Researcher: An arginine on a helix of our target, uroporphyrinogen-III synthase from Alteromonas, meets both oily and acidic side chains of the starting minibinder.

The target sequence is: MYLLTRPRPKLSASCEQFKSHGIRVTGIATVDIEVLALSSAHKHIISALNSNDWLIVTSVFAAKVLTESFSKQTVNARCAAIGSTTASLLLEHGFDVITPTEATSEGIMSMLTMNNAKNCHAVIIKGEGGRGYLADRLAKIGVDTHEMAVYRRIPLSPPEESNQWQWTDVKGIITTSVEMATPLFTHYASDKLTSVPWLTVSQRIADTLRAYGVKSVGIAEGANDTALIKWVQENWES

The starting binder is: SNDDDDDDDDEFDDALFDADIALVVRAMRRMSPAQRRQMLERVRQEVPELRQDRPHASPRSTSFWQRLLRRLEALERE

Modelled complex:
């Protein structure tokens, strides 16, 4: 059995996906998602975009805030969804959606360049924080860019656990961000956490886990359930 | 490419080290003195200059481990 970390809104669905592939998991949510209020100014900016302009939607949580605040009749802009889960949610709500071939800033840049976005407006719908690299890169190619933070991640203390479990059953731990992993080291015993292999999604996160004392860290091709399940099947369950 | 999870900042790698380092520093403030010493030792072992025993070997190179070490040593001086 593995510990699977997820933001609270994703925990139940992710656990069911792992179980449906024959992988036993206990879900642990260490972060929750808090929706930020969309101001009248934000809503006006989005409604004023025209059919040559862009909404760039960087997560499923950003998509959820957008779809709860707007209908397809009130948004003329084209949507760029960074990945398939975000795209599916927007499509279900009638938005005009395009996804890049790569779920990266370079992929978004290529897509907007191929669609002649120079001198157009773009609004990036995102979580609170971040570095503004996408906005900076888009500005360099002549896109007039605004960022809108529509949610934030908040600590969930104590962590939410999907079921009762024991450390003796734990064969590995799965995490997709430092923000999700770090509360584990304040809530659970470090010697237990560091006694098993971990799976994550980038070298940056792996390095942070090693700083905490984790000895073996795998890196999956992506943070979605499909990519994590594939890695577990090939590396832990083979 | 099916990666549209809430970790959308992972693809924009350049400054994410500083955000992650801030989380680690905050967590370290809650650790026992023994845990903090163990963490510092692990981080020191990952710094290439210290491993190579060459003071100028990449002293200007900014890496995750060098940035983390500087912040943890500053915390210990507080």

How does the binder sit?

Modeller: Its first helix lies against that arginine, the target's Arg204, and reaches target Val178 and Tyr212. Its other helices meet target Asp207 through Tyr212, while an acidic N-terminal loop touches target Arg153. All structures and outcomes here come from comparing computed predictions, not from measurements.

Researcher: Would the Asn2Asp/Asp10Asn variant be a stronger or a weaker candidate for binding?

Modeller: Neither; it is predicted to be equivalent, so the starting design remains the running best. In the binder's loop, Asp2 only grazes the target around Lys10, and position 10 makes no lasting contact either way. Binder Glu46 loses its salt bridge to target Arg210.

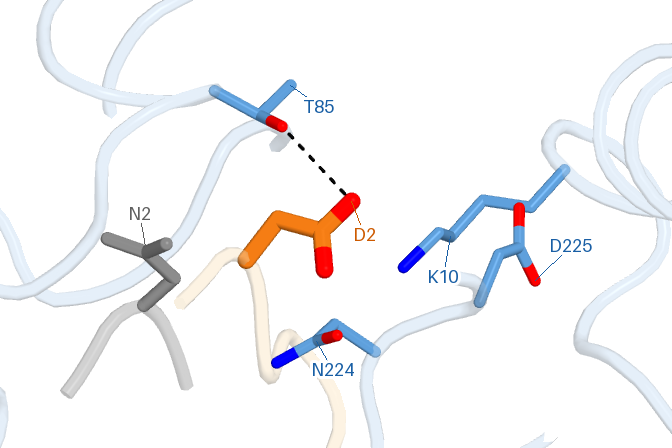
Asn2Asp near target Lys10, Thr85 and Asn224, with the old side chain gray, the new one orange and target residues blue. Throughout, dashed lines are the polar contacts of just the one model drawn; the text follows the consensus of the predictions, so the two can differ.

Researcher: Would swapping the running best for Phe17Ala/Ala19Gly improve our hit?

Modeller: No, a large predicted setback, with no reliable pose. The first replacement removes a ring that rests on target Arg204. The second puts flexible glycine into the same helix, near target Arg131. Lost packing or a loosened helix could be responsible.

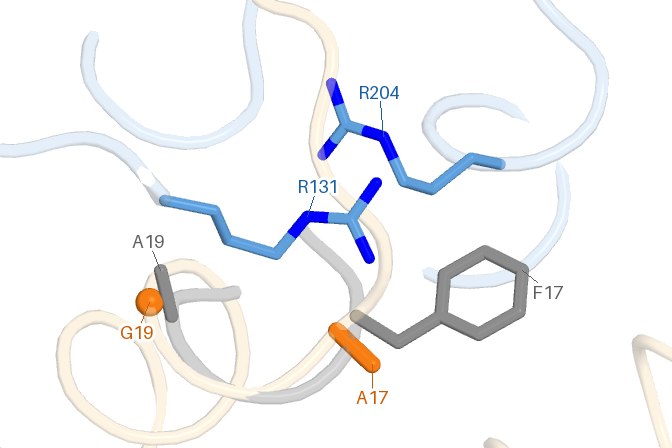
Phe17Ala/Ala19Gly with target Arg131 and Arg204.

Researcher: Is Asp9Ala/Arg30Leu likely to strengthen binding?

Modeller: Yes, likely, and it becomes the running best. Loop position 9 has no lasting contact before or after. In the first helix, Arg30 only brushes target Thr186, whereas Leu30 packs against it. Leucine plausibly suits threonine's methyl group, though neither replacement is tested alone.

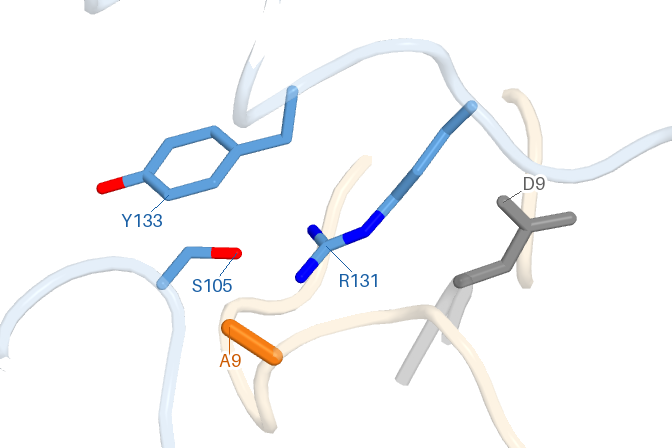
Asp9Ala near target Ser105, Arg131 and Tyr133.

Researcher: How does Asp7Glu/Phe12Met look for binding?

Modeller: Very poor; predicted binding deteriorates sharply, and no dependable pose emerges. Beforehand, binder Asp7 just skims target Thr58 and Gly130, and Phe12 has no regular partner, so these loop contacts don't explain it.

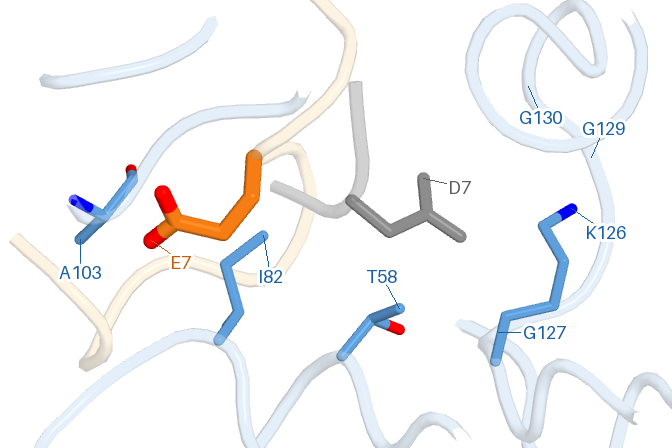
Asp7Glu with target residues including Thr58 and Gly130.

Researcher: Is Val24Met/Glu46Gln better, worse or the same as the running best?

Modeller: Better, by prediction, and both replacements carry forward. Binder Val24 touches target Tyr212, while the longer, flexible Met24 also reaches Val178 and Thr208, perhaps filling that surface more fully. In the second helix, Gln46 trades the bridge to target Arg210 for packing on Asp207. As the pose moves, binder Asp4 and Asp5 engage target Lys10, while binder Arg42 loses its hydrogen bonds to the target backbone. The credit can't be divided.

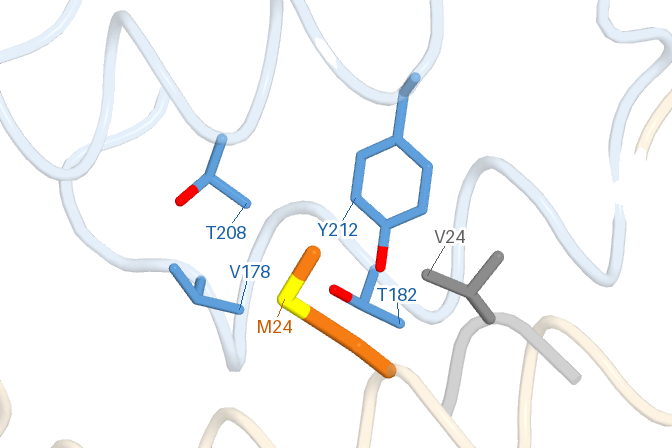
Val24Met with target Val178, Thr182, Thr208 and Tyr212.

Researcher: Would Glu11Arg be a stronger or a weaker candidate?

Modeller: Neither; it seems equivalent, and the running best stays. Neither charge finds a lasting partner at this loop position. Binder Asp4 and Asp5 release target Lys10, apparently at little cost.

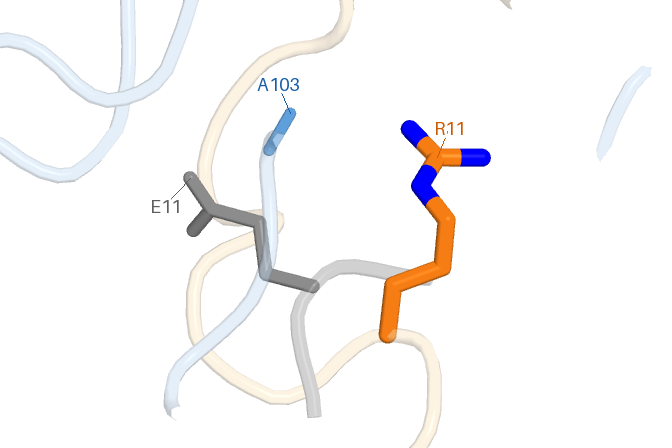
Glu11Arg near target Ala103.

Researcher: Would swapping to Asp4Leu/Glu11Leu improve our hit?

Modeller: No, a predicted setback. The pose shifts, and binder Leu11 finds packing on target Ile82 and Thr104. Leu4, however, loses Asp4's backbone hydrogen bond to target Lys10 and its contact with Asn224. The Asp5 salt bridge also goes. Leucine may suit that polar patch poorly, but losing Lys10 alone seems an insufficient explanation, given the previous variant.

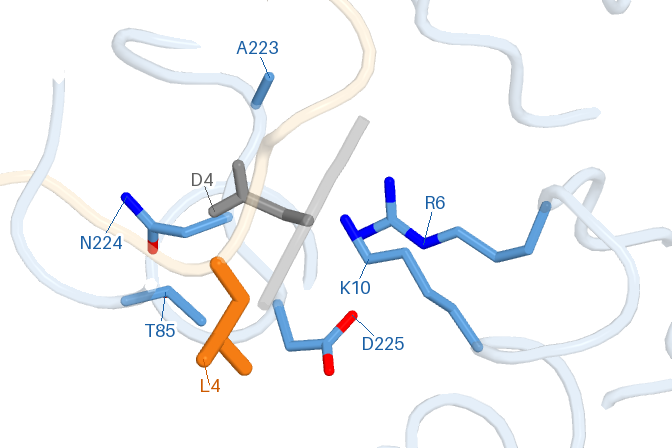
Asp4Leu with target residues including Lys10 and Asn224.

Researcher: Is Asp14Asn/Arg60Trp likely to strengthen binding?

Modeller: No, it probably weakens it. Trp60, in the third helix, removes a positive charge near target Arg137 but gains no partner. Asn14 loses the packing that Asp14 has on target Tyr133, and the shifted loop releases target Lys10. Those losses may outweigh any relief from repulsion.

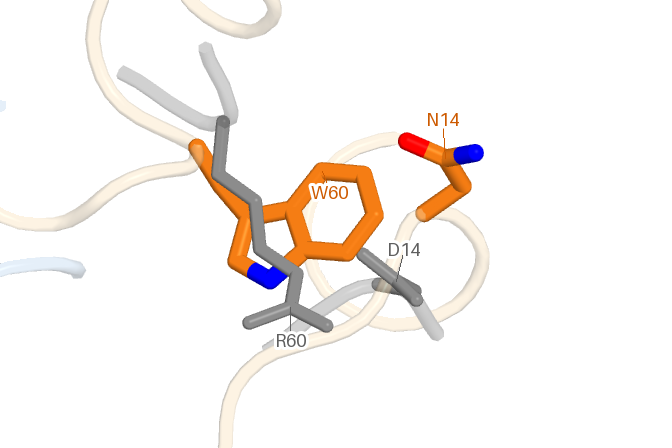
Asp14Asn/Arg60Trp, with no target residue close enough to be drawn.

Researcher: How does Asp7Ile/Met24Tyr look for binding?

Modeller: Very poor; modelled binding falls steeply, leaving no trustworthy pose. Binder Asp7 only grazes target Ser59, whereas Met24 nestles against target Val178, Thr208 and Tyr212. A rigid ring may not fit where valine and methionine do, though the oily Ile7 could also be responsible.

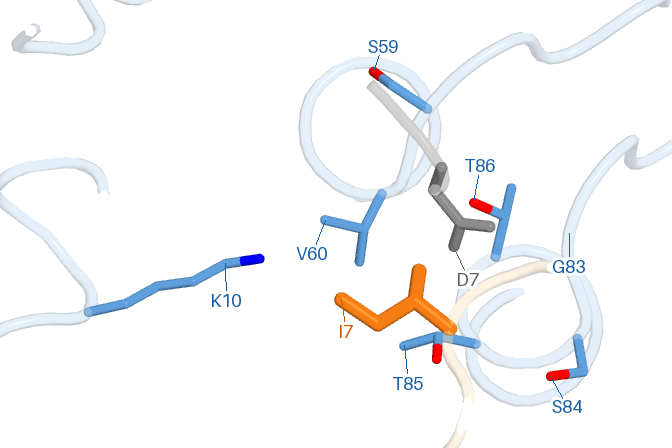
Asp7Ile laid onto the earlier pose, near target Ser59, Val60 and Thr86.

Researcher: Is Asp3Glu/Asp10Asn better, worse or the same?

Modeller: Better in the prediction, making it the running best. The pose shifts, and binder position 3 goes from packing on target Thr85 to skimming Val60. Asn10 hydrogen-bonds to the backbone of target Thr176, where Asp10 merely brushes Ala103. Binder Arg42 regains its bond to target Ala211, while the Lys10 contacts disappear. An amide can donate a hydrogen bond, which may help, but Asp10Asn also appears in the neutral first variant, so context probably matters.

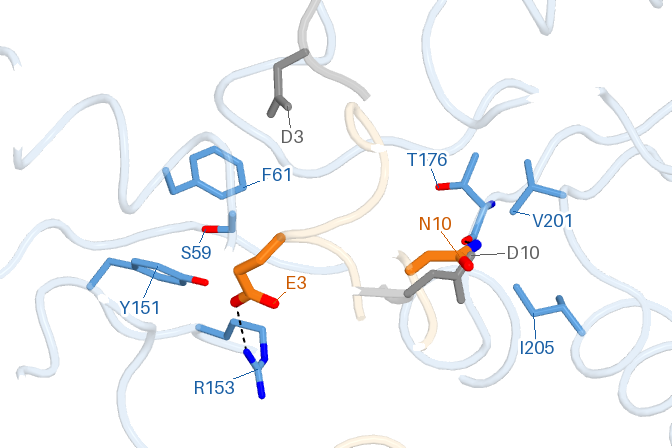
Asp3Glu/Asp10Asn with target residues including Phe61, Arg153 and Thr176.

Researcher: Would Asp7Glu alone be a stronger or a weaker candidate?

Modeller: Neither; it is computed to be equivalent and isn't kept. Binder Asp7 now hydrogen-bonds to target Thr86, whereas the longer Glu7 only grazes Phe61 in a shifted pose. Those bonds seem dispensable. This casts suspicion on Phe12Met in the earlier pairing, although the background differs.

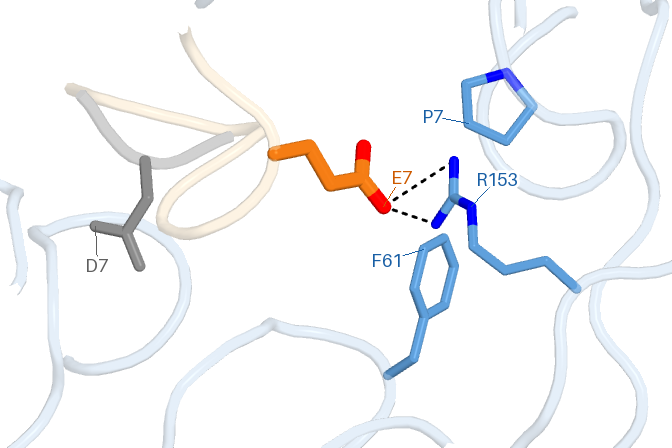
Asp7Glu near target Pro7, Phe61 and Arg153.

Researcher: Would swapping to Asp8Asn/Glu11Arg improve our hit?

Modeller: No, the prediction is a setback. Binder Asn8 gains only glancing contacts. Arg11 exchanges Glu11's hydrogen bond to target Ser202 for one to the Glu221 backbone, plus nearby packing. The shift pulls binder Phe12 off target Ile82, and binder Asp14 off target Tyr133 and Arg137, which may cost more than the new contacts return.

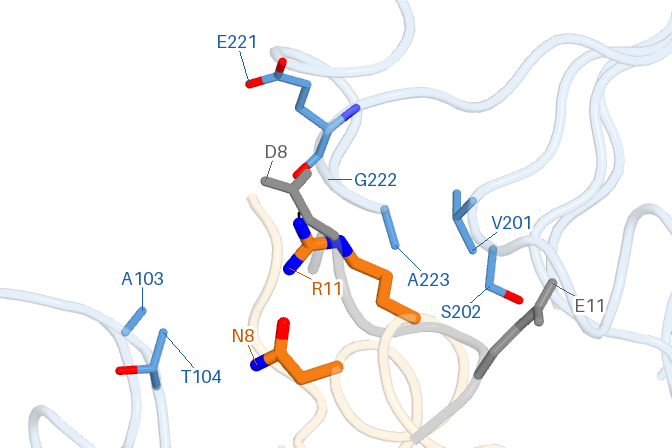
Asp8Asn/Glu11Arg with target residues including Ala103, Ser202 and Glu221.

Researcher: Is Phe12Tyr likely to strengthen binding?

Modeller: No, it probably weakens it. Binder Phe12 now sits against target Ile82, Thr104, Ile108 and Leu134, a largely oily patch. With the added hydroxyl, the pose changes and the ring holds no lasting contact. Since the methionine variant also fares badly, this position may prefer phenylalanine's particular shape and nonpolar character.

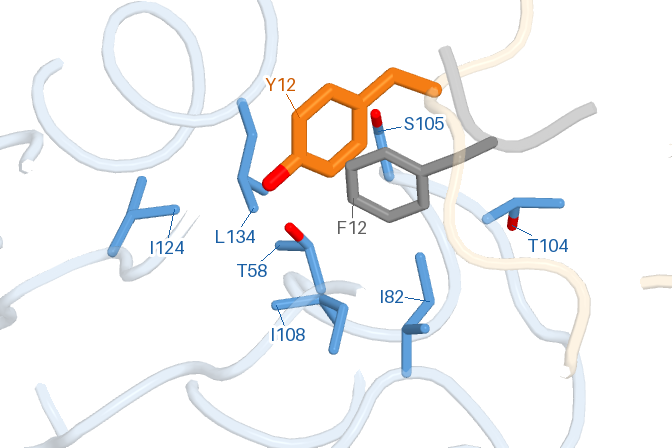
Phe12Tyr with target residues including Ile82, Thr104, Ile108 and Leu134.

Researcher: How does Met39Val look for binding?

Modeller: Promising: predicted binding improves, and it becomes the running best. Both side chains pack against target Tyr212 from the second helix. The compact valine may let that helix settle differently, since binder Gln35 gains a hydrogen bond to target Ser190. The improvement comes despite binder Phe12 leaving target Ile82 and Thr104, and binder Asp14 losing its bridge to target Arg137.

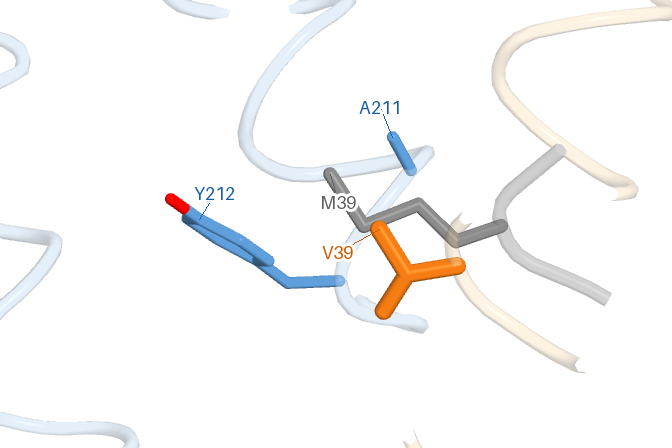
Met39Val with target Ala211 and Tyr212.

Researcher: Is Glu11Arg/Leu16Ala better, worse or the same?

Modeller: Much worse, by prediction. In a shifted pose, binder Arg11 reaches target Arg131, Tyr133 and Arg204, where Glu11 has no lasting contact. Ala16 packs on target Arg204, which Leu16 only brushes. Added contacts don't explain a decline, though crowding positive charges together or losing leucine's bulk might.

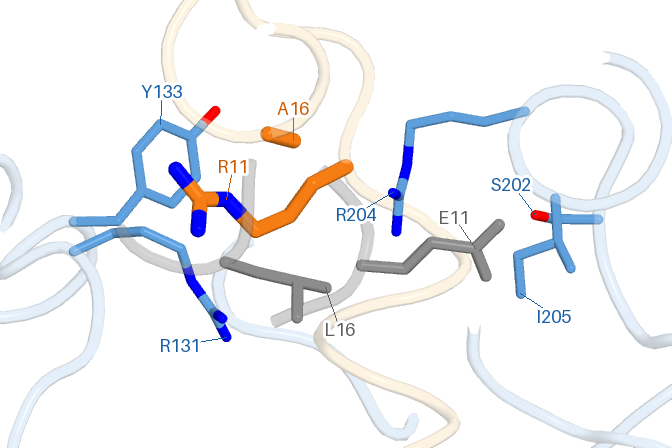
Glu11Arg/Leu16Ala with target residues including Arg131, Tyr133 and Arg204.

Researcher: Would Glu11Arg/Leu23Arg be a stronger or a weaker candidate?

Modeller: Far weaker, it seems. Binder Arg11 only skims target Ser105. Arg23 keeps leucine's packing on target Glu179 and Thr182 and adds a salt bridge to Glu179. However, the pose shifts, and binder Met24, Gln46 and Trp65 lose contact with target Val178, Asp207 and Thr208, respectively. The bridge may come at the expense of that packing, though Arg11 could contribute.

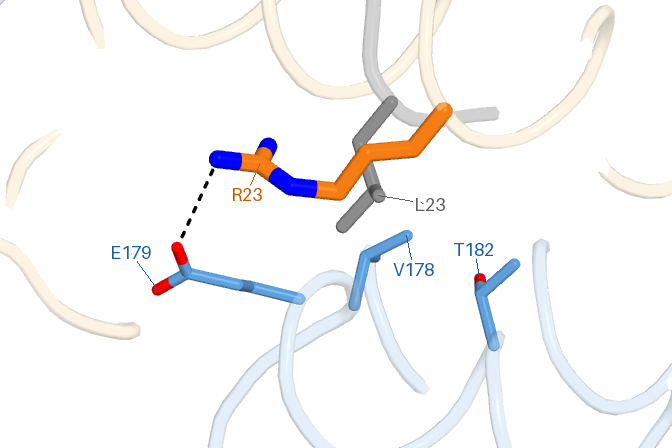
Leu23Arg with target Val178, Glu179 and Thr182.

Researcher: Which design is best overall?

Modeller: The one carrying Asp3Glu/Asp9Ala/Asp10Asn/Val24Met/Arg30Leu/Met39Val/Glu46Gln. It is predicted to bind far better than the start, with a confidently modelled interface.

Its sequence is: SNEDDDDDANEFDDALFDADIALMVRAMRLMSPAQRRQVLERVRQQVPELRQDRPHASPRSTSFWQRLLRRLEALERE

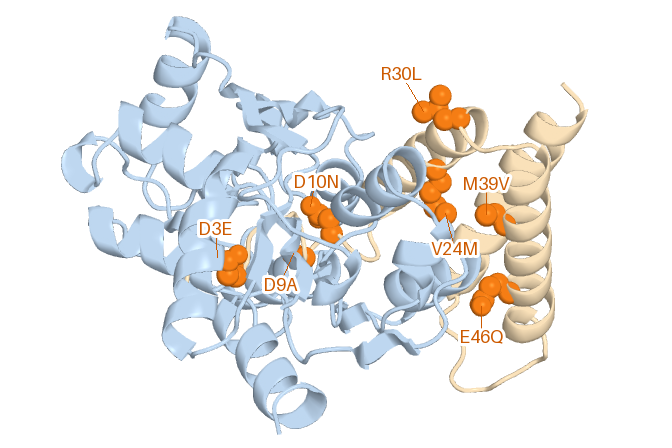
The final complex, with the target pale blue, the binder pale orange and side chains that differ from the start as orange spheres.

Researcher: What does this target want from a binder?

Modeller: The predictions favor nonpolar packing along the target helices bearing Val178, Thr186, Thr208 and Tyr212. On the binder, that means leucine at 23 and 30, flexible methionine at 24, compact valine at 39, and Met31 and Trp65 alongside. Target Arg204 takes the rings of binder Phe17 and Phe64 and a salt bridge from Asp20.

Around that core, binder Asp5, Asp6 and Asp18 pair with target Lys10, Arg153 and Arg131, although the loop's contacts come and go. Binder Asp14 rests on target Tyr133, while Gln35, Arg42 and Gln46 meet target Ser190, Ala211 and Asp207.

The predictions disfavor tyrosine at binder position 12. Less certainly, because these replacements come in pairs, they discourage shrinking Leu16 or Phe17, glycine at 19, arginine at 23 and tyrosine at 24. Arginine at 11 never brings a predicted gain.